# Editing an antibody against Shufflon protein B

The starting design is an antibody Fv that sits on Shufflon protein B, from Enterobacteriaceae, using all three binding loops (CDRs) of its heavy domain, VH, and two from its light domain, VL. All structures and outcomes here come from computation, not from experiment.

Target sequence, possibly a single domain: MSLFEMVAGNDACGKYIYSKAYCPTGKLLVSGGYILSKWTGGSGWNSPDLSMPSASENAWQIYTGGGVTGGTCMRSIAWCAKN

Starting design: VH: EVQLVQSGAEVKKPGASVKVSCKASGYTIKFYATYWVRQAPGQGLEWIGEIPAYLNKKNFNEKFKSRATLTVDTSTSTAYLELSSLRSEDTAVYYCARASNETYWGQGTLVTVSS VL: DIQMTQSPSSLSASVGDRVTITCKASQNIYESVAWFQQKPGKAPKGLIYSAKNLYSGVPSRFSGSGSGTDFTLTISSLQPEDFATYYCQQSDDLTTTFGQGTKVEIK

Computed backbone of the complex, before any changes:
Amino acid sequence: MSLFEMVAGNDACGKYIYSKAYCPTGKLLVSGGYILSKWTGGSGWNSPDLSMPSASENAWQIYTGGGVTGGTCMRSIAWCAKN
Amino acid sequence: EVQLVQSGAEVKKPGASVKVSCKASGYTIKFYATYWVRQAPGQGLEWIGEIPAYLNKKNFNEKFKSRATLTVDTSTSTAYLELSSLRSEDTAVYYCARASNETYWGQGTLVTVSS
Amino acid sequence: DIQMTQSPSSLSASVGDRVTITCKASQNIYESVAWFQQKPGKAPKGLIYSAKNLYSGVPSRFSGSGSGTDFTLTISSLQPEDFATYYCQQSDDLTTTFGQGTKVEIK
Repeated sequence: MSLFEMVAGNDACGKYIYSKAYCPTGKLLVSGGYILSKWTGGSGWNSPDLSMPSASENAWQIYTGGGVTGGTCMRSIAWCAKN
Repeated sequence: EVQLVQSGAEVKKPGASVKVSCKASGYTIKFYATYWVRQAPGQGLEWIGEIPAYLNKKNFNEKFKSRATLTVDTSTSTAYLELSSLRSEDTAVYYCARASNETYWGQGTLVTVSS
Repeated sequence: DIQMTQSPSSLSASVGDRVTITCKASQNIYESVAWFQQKPGKAPKGLIYSAKNLYSGVPSRFSGSGSGTDFTLTISSLQPEDFATYYCQQSDDLTTTFGQGTKVEIK
């Protein structure tokens, strides 16, 4: 396996949805972020309420907030390194 | 396992206040939005309001905004709904819920308002 | 406020029947719909989130579909434990609203 890998989580569209990017077996979470996978020019937020590691899950997690409409989707991104 | 356990039934007189607690376990309460819903006898579900994760910027059904207070105590992992100036039409079962992809509900708290 | 109108208000069905419940939003809510089941004296139980995704442990006879304004919950083969009231919920904006409910009764 390569030393590094970027993993994307599920689409989180609309409010109060978690997206989690799990590092594969043999790699550990180094860093993370998110991408906008859909933005249709709607109202409100284009960033998550929460972007942080979930150490017990070896994952990066994001949580969409109350200002995110269903026309906006985000995905968690994890950067994973060989252990 | 995710659980939300609510305080026991309350009987109140018109004009009083009630404070319902919702103790969360199996997750970190500040990482999720918590919302409150009530159900009057024989009626459907009515959303009261919510506290989002970390931001403490609450959103309310306009019907309740002047009378409802939502708080979270992260040290006890407990959410609270306080409803003031109670009327007989506030008689209902009150539920808390953890909002996420899969929403989990408390068992409900019956609040009875009668003279 | 986004209004959610469920139909029918109630229905009678037999074990084994295919049951369809619809929910109509007063504006485009994309796929921001959840479905809940509630039995008398119990808290609601989640079935579907984001219009079509099953909760863990929910039997595969339940399915959801739709986007925009028109949404459907389907029970492909009704079982005795499925007699309950069903609610749709929208969460597309700063507020949350429920449909008025659909009571599914044994025929």

Numbering runs sequentially along each chain, and binder residues are marked VH or VL. VH covers the target's Tyr16 and the strand residues Tyr18, Asp49, Leu50, Met52 and Tyr63. VL meets the target loop from Gly66 to Gly71, and both domains hold target Lys15. Each trial edits the best design so far, called the parent sequence.

## Trial 1: VH Ala99→Gly

Tighter or looser predicted binding after VH Ala99→Gly?

Result: Looser. This CDR-H3 alanine rests against target Tyr16. Glycine keeps the backbone hydrogen bond to target Tyr63 but has no methyl group to offer Tyr16. New VL contacts with target Ile17, Lys38 and Thr40 apparently do not compensate.

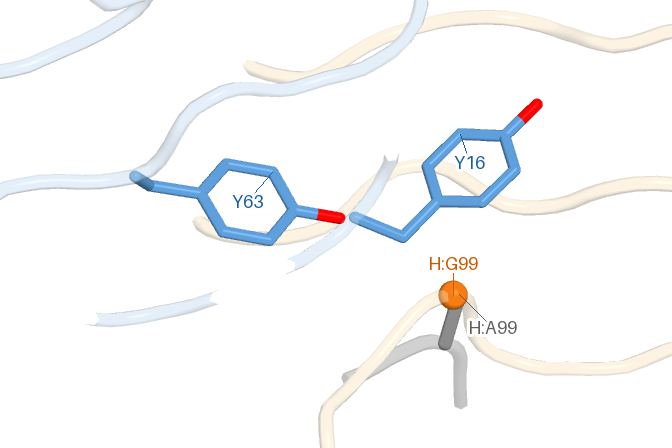
VH Ala99→Gly beside target Tyr16 and Tyr63, with the old side chain gray, the new one orange and target residues blue. Throughout, dashed lines are the polar contacts of just the one model drawn; some don't hold up in repeat predictions, and the text doesn't count them.

## Trial 2: VH Glu50→Ile

Would the VH Glu50→Ile variant be expected to bind less well than the parent sequence?

Result: Yes, far less well. In CDR-H2, the glutamate forms a salt bridge with target Lys15 and both hydrogen-bonds to and leans against Tyr16. Isoleucine can make neither polar interaction, which may be why the variant cannot be placed reliably on the target.

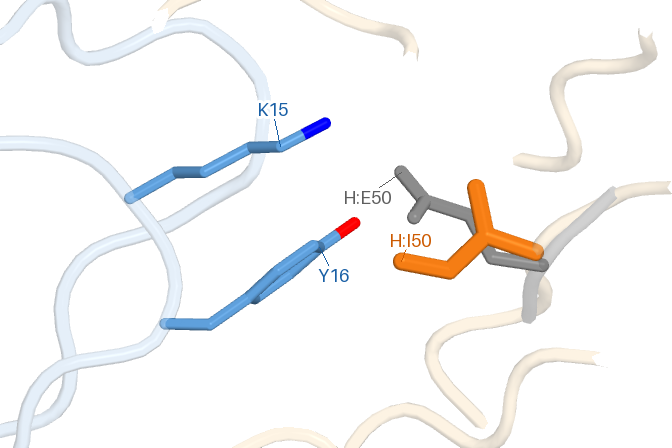
VH Glu50→Ile, laid onto the parent's pose, with target Lys15 and Tyr16.

## Trial 3: VL Asp92→Tyr

Could VL Asp92→Tyr cost the binder some of its predicted grip?

Result: No, the grip stays about as before. The CDR-L3 aspartate contacts target Thr69 and hydrogen-bonds to the backbone of Gly70. Tyrosine lies against Gly70 and bonds to it backbone to backbone, so the acid appears replaceable.

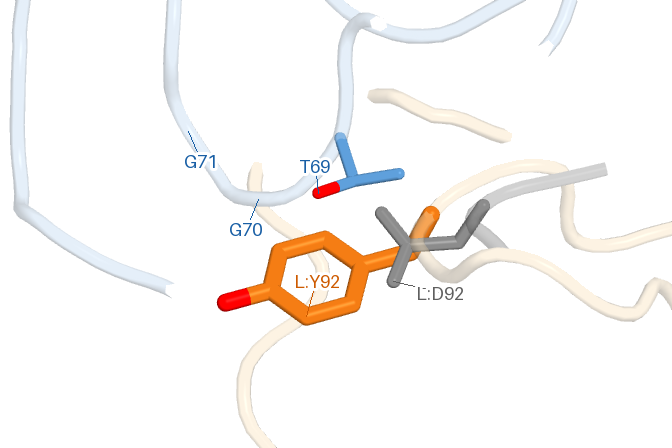
VL Asp92→Tyr with target Thr69, Gly70 and Gly71.

## Trial 4: VL Ser32→Met

Plainly put, does VL Ser32→Met help or harm modelled binding?

Result: It harms it. This CDR-L1 serine only grazes target Gly14 and Gly70. With methionine the binding pose becomes uncertain, perhaps because a long side chain lacks room so near the target's backbone.

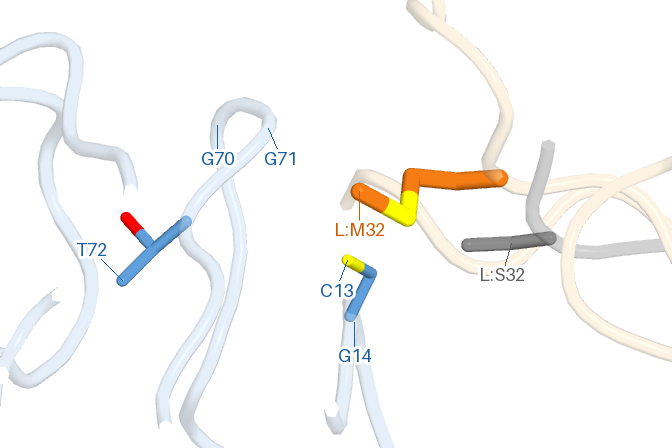
VL Ser32→Met with target Cys13, Gly14, Gly70, Gly71 and Thr72.

## Trial 5: VL Asp92→Pro

Suppose VL Asp92→Pro is swapped in. Would that be a predicted upgrade for binding?

Result: No, a large downgrade. The parent's contacts with target Thr69 and Gly70 give way to an unsettled complex. Proline has no backbone NH and restricts the chain's angles, so it may distort this stretch of CDR-L3.

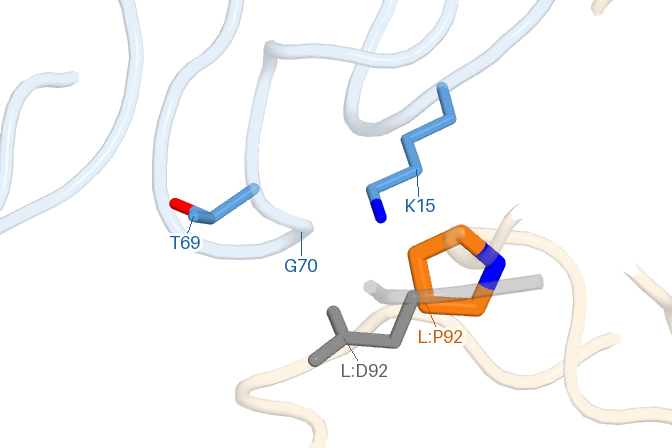
VL Asp92→Pro with target Lys15, Thr69 and Gly70.

## Trial 6: VH Ser100→Arg

Is computed binding lower or higher after VH Ser100→Arg?

Result: Much lower. The CDR-H3 serine makes only glancing contact with target Tyr16, but that need not mean spare room. The arginine variant has no dependable pose, possibly because of its bulk or its positive charge near target Lys15.

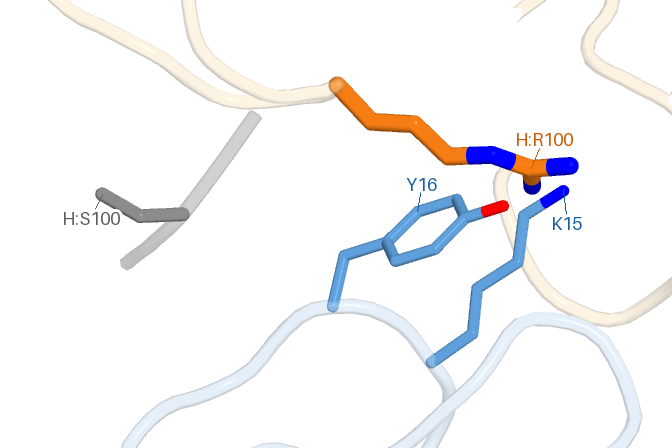
VH Ser100→Arg, laid onto the parent's pose, with target Lys15 and Tyr16.

## Trial 7: VH Ala33→Pro

Tighter or looser modelled binding after VH Ala33→Pro?

Result: Much looser. This CDR-H1 alanine sits against target Tyr16 while its backbone hydrogen-bonds to Tyr63. No trustworthy complex emerges with proline, whose ring plausibly disturbs the backbone facing those tyrosines.

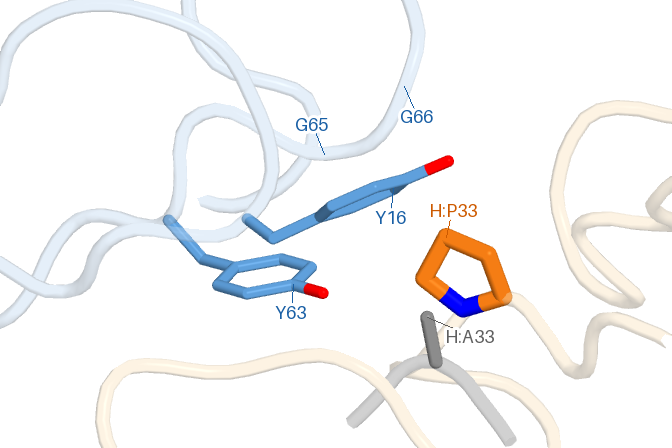
VH Ala33→Pro with target Tyr16, Tyr63, Gly65 and Gly66.

## Trial 8: VH Glu50→Leu

Would the VH Glu50→Leu variant be predicted to bind less well than the parent sequence?

Result: Yes, by a wide margin. Like isoleucine, leucine cannot replace the polar links to target Lys15 and Tyr16, and it leaves the pose in doubt. Together the two edits suggest that hydrophobic bulk is not enough here.

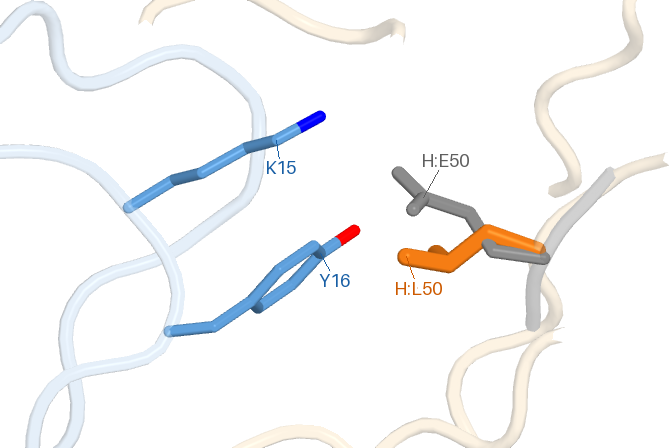
VH Glu50→Leu, laid onto the parent's pose, with target Lys15 and Tyr16.

## Trial 9: VL Ser32→Glu

Could VL Ser32→Glu cost the binder some of its modelled grip?

Result: Yes, the grip loosens sharply. Where serine brushes target Gly14 and Gly70, glutamate yields no convincing arrangement. Like methionine it is long, and it may also force a charge into a cramped spot.

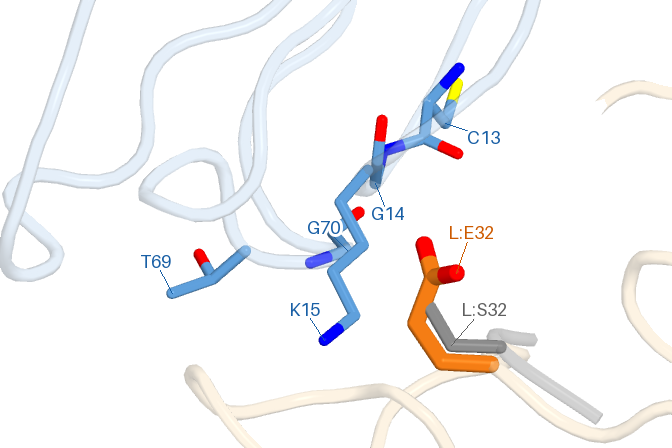
VL Ser32→Glu, laid onto the parent's pose, with target Gly14, Lys15 and Gly70.

## Trial 10: VL Asp92→Ala

In plain terms, does VL Asp92→Ala help or harm predicted binding?

Result: It helps. Alanine gives up the contact with target Thr69 and bonds to Gly70 backbone to backbone, while VL Leu94 gains a backbone hydrogen bond to target Lys15. Tyrosine produces those same bonds without a benefit, so alanine's small size may matter too. The edit joins the parent sequence.

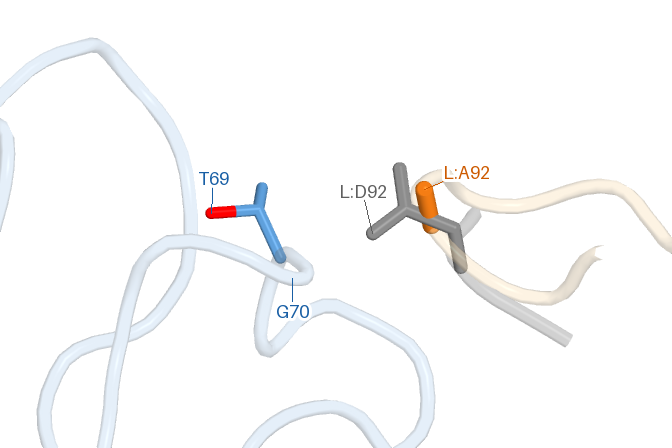
VL Asp92→Ala with target Thr69 and Gly70.

## Trial 11: VL Tyr30→Asp

Suppose VL Tyr30→Asp goes in. Would computed binding get an upgrade?

Result: No, a steep downgrade. The CDR-L1 tyrosine lies over target Gly70 and Gly71, whose exposed backbone suits a flat ring. Aspartate is short and charged, and losing that cover probably explains why the variant finds no clear seat.

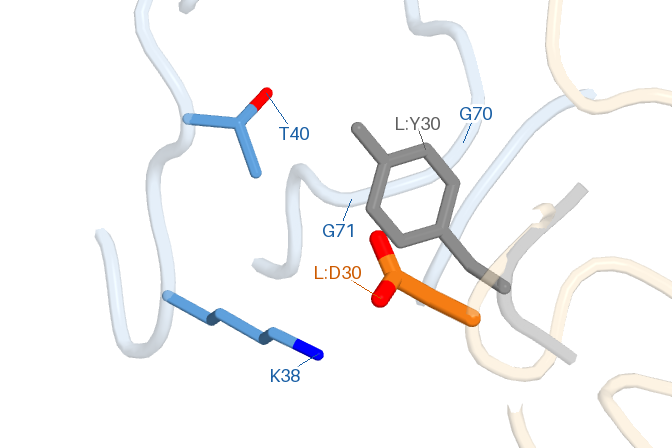
VL Tyr30→Asp with target Lys38, Thr40, Gly70 and Gly71.

## Trial 12: VH Ala33→Ile

Is predicted binding lower or higher after VH Ala33→Ile?

Result: Higher. In the current parent, alanine touches target Tyr16 and Tyr63. Isoleucine touches both and reaches Gly65, although the backbone hydrogen bond to Tyr63 is absent from this model. Nearby, VH Tyr54 gains contact with target Tyr63 and a hydrogen bond to Asp49. The branched side chain likely fills space that alanine leaves empty, and the edit is carried forward.

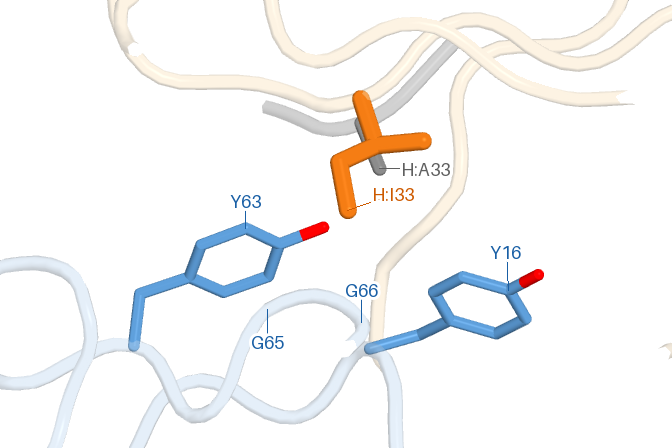
VH Ala33→Ile with target Tyr16, Tyr63, Gly65 and Gly66.

## Trial 13: VH Tyr54→Phe

Tighter or looser computed binding after VH Tyr54→Phe?

Result: Neither, really. The CDR-H2 tyrosine hydrogen-bonds to target Asp49 and also contacts Leu50 and Tyr63, whereas phenylalanine makes no lasting contact. Gains elsewhere may offset this, including VH Leu55 against target Asp49 and a hydrogen bond from VH Asn59 to the backbone of target Gly66. The parent keeps tyrosine.

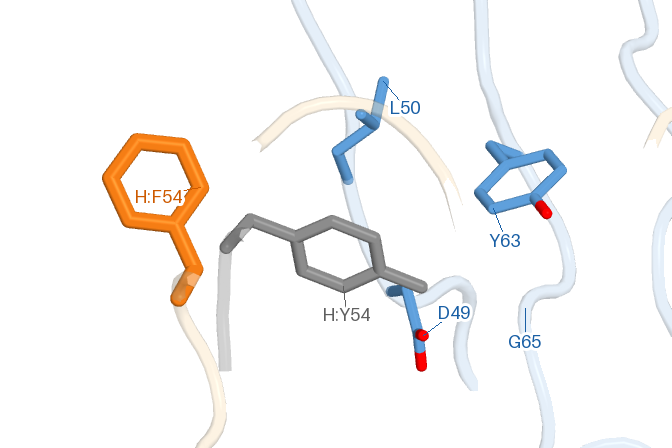
VH Tyr54→Phe with target Asp49, Leu50, Tyr63 and Gly65.

## Trial 14: VH Phe31→Leu

Would the VH Phe31→Leu variant be expected to bind less well than the parent sequence?

Result: No, about as well. Either residue at this CDR-H1 position nestles against target Leu50 and Met52 and hydrogen-bonds through its backbone to Tyr18. The patch seems content with a hydrophobic partner, aromatic or not. Phenylalanine stays.

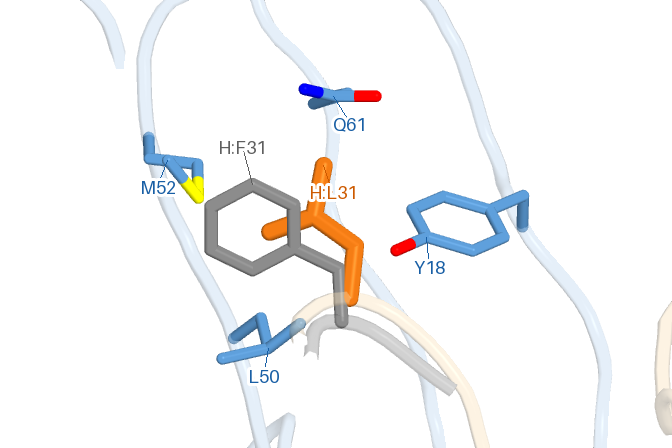
VH Phe31→Leu with target Tyr18, Leu50, Met52 and Gln61.

## Trial 15: VL Leu94→Asp

Could VL Leu94→Asp cost the binder some of its predicted grip?

Result: No, the grip is much as before. The CDR-L3 leucine engages target Lys15 through a backbone hydrogen bond, and aspartate only skims Lys15 and Gly66. Neither side chain appears to contribute much, and leucine remains.

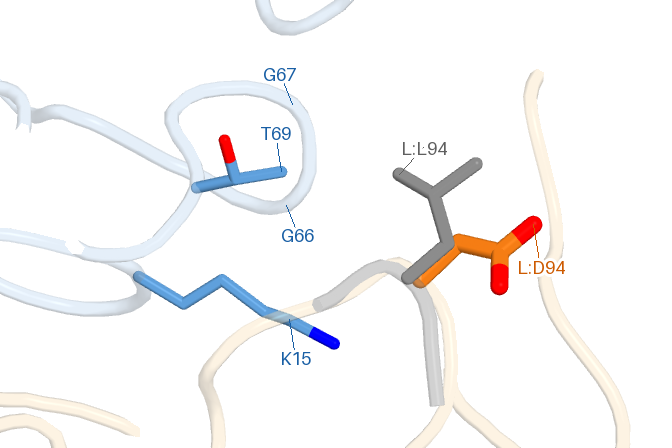
VL Leu94→Asp with target Lys15, Gly66, Gly67 and Thr69.

## Trial 16: VH Pro52→Phe

Put simply, does VH Pro52→Phe help or harm modelled binding?

Result: It helps. The CDR-H2 proline has no consistent contact with the target, but phenylalanine presses against Asp49, Leu50 and Tyr63. VH Lys57 also gains a salt bridge to target Asp49. These additions seem to outweigh the losses, VH Tyr54's hold on target Asp49 and VH Ile33's packing against target Tyr63. The edit enters the parent sequence.

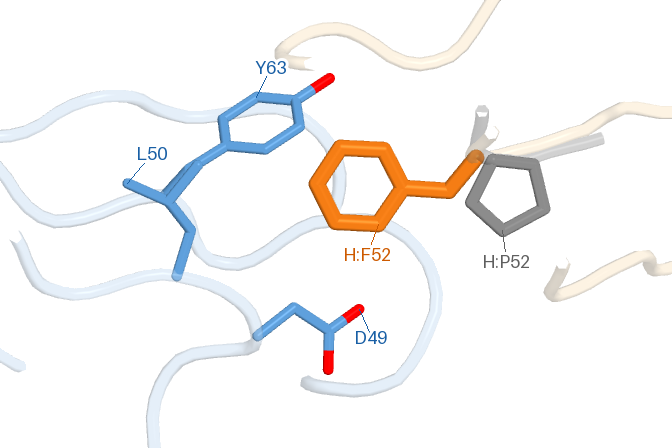
VH Pro52→Phe with target Asp49, Leu50 and Tyr63.

## Trial 17: VL Ser32→Asp

Suppose VL Ser32→Asp is swapped in. Would that upgrade predicted binding?

Result: No, more of a wash. Aspartate lightly touches target Cys13, Gly14 and Gly70, as serine does, plus Thr69. The salt bridge from VH Glu50 to target Lys15 drops out, while VL Thr95 replaces VL Ser91 in bonding to that lysine. Beside methionine and glutamate, this suggests length matters more than charge, though those edits were made on an earlier parent. Serine stays.

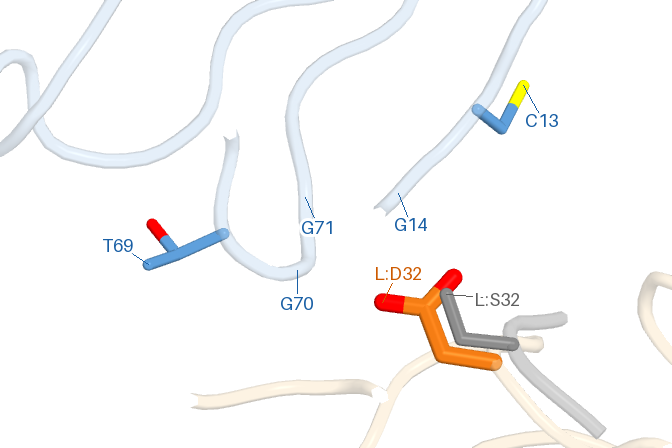
VL Ser32→Asp with target Cys13, Gly14, Thr69 and Gly70.

## Trial 18: VH Phe31→Leu

With VH Phe52 now present, is computed binding lower or higher after VH Phe31→Leu?

Result: Neither; essentially the same. Leucine keeps the backbone bond to target Tyr18 and the contact with Leu50, and loses Met52 at no evident cost. The parent is unchanged.

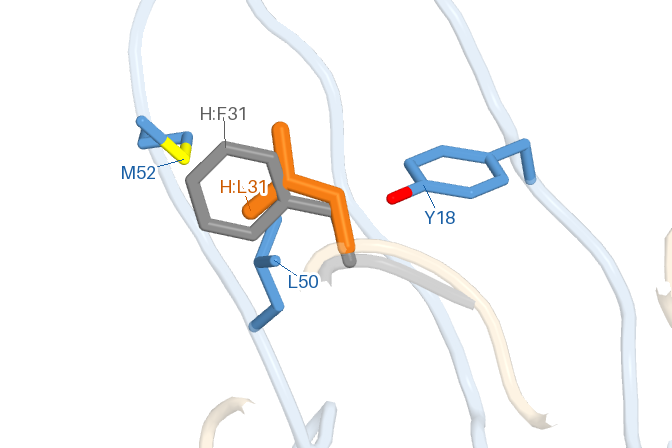
VH Phe31→Leu with target Tyr18, Leu50 and Met52.

## What this target wants from a binder

The best design carries VH Ala33→Ile/VH Pro52→Phe/VL Asp92→Ala. Its interface is modelled with confidence, and it is predicted to bind far better than the starting design.

Final design: VH: EVQLVQSGAEVKKPGASVKVSCKASGYTIKFYITYWVRQAPGQGLEWIGEIFAYLNKKNFNEKFKSRATLTVDTSTSTAYLELSSLRSEDTAVYYCARASNETYWGQGTLVTVSS VL: DIQMTQSPSSLSASVGDRVTITCKASQNIYESVAWFQQKPGKAPKGLIYSAKNLYSGVPSRFSGSGSGTDFTLTISSLQPEDFATYYCQQSADLTTTFGQGTKVEIK

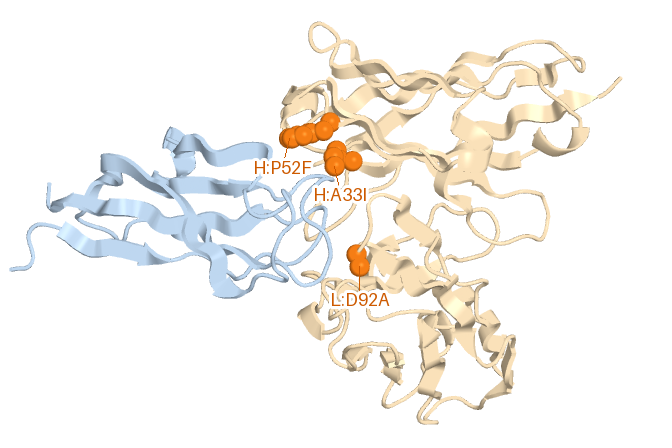
The final complex, with the target pale blue, the binder pale orange and the changed side chains as orange spheres.

The predictions favor hydrophobic packing around target Tyr16, Leu50 and Tyr63. That means a branched VH Ile33, an aromatic VH Phe52, the methyl group of VH Ala99, and phenylalanine or leucine at VH position 31. They also favor polar partners: VH Glu50 for target Lys15 and Tyr16, with VH Lys57 pairing with target Asp49 in the final model. Along the target's glycine-rich loop, they prefer the flat ring of VL Tyr30 and a small VL Ala92 bonding through its backbone.

They argue against proline at VH 33 or VL 92, aliphatic replacements for VH Glu50, glycine at VH 99 and aspartate at VL 30. At VL Ser32 and VH Ser100, which hardly touch the target, every long replacement tried weakens predicted binding, so short side chains look safest.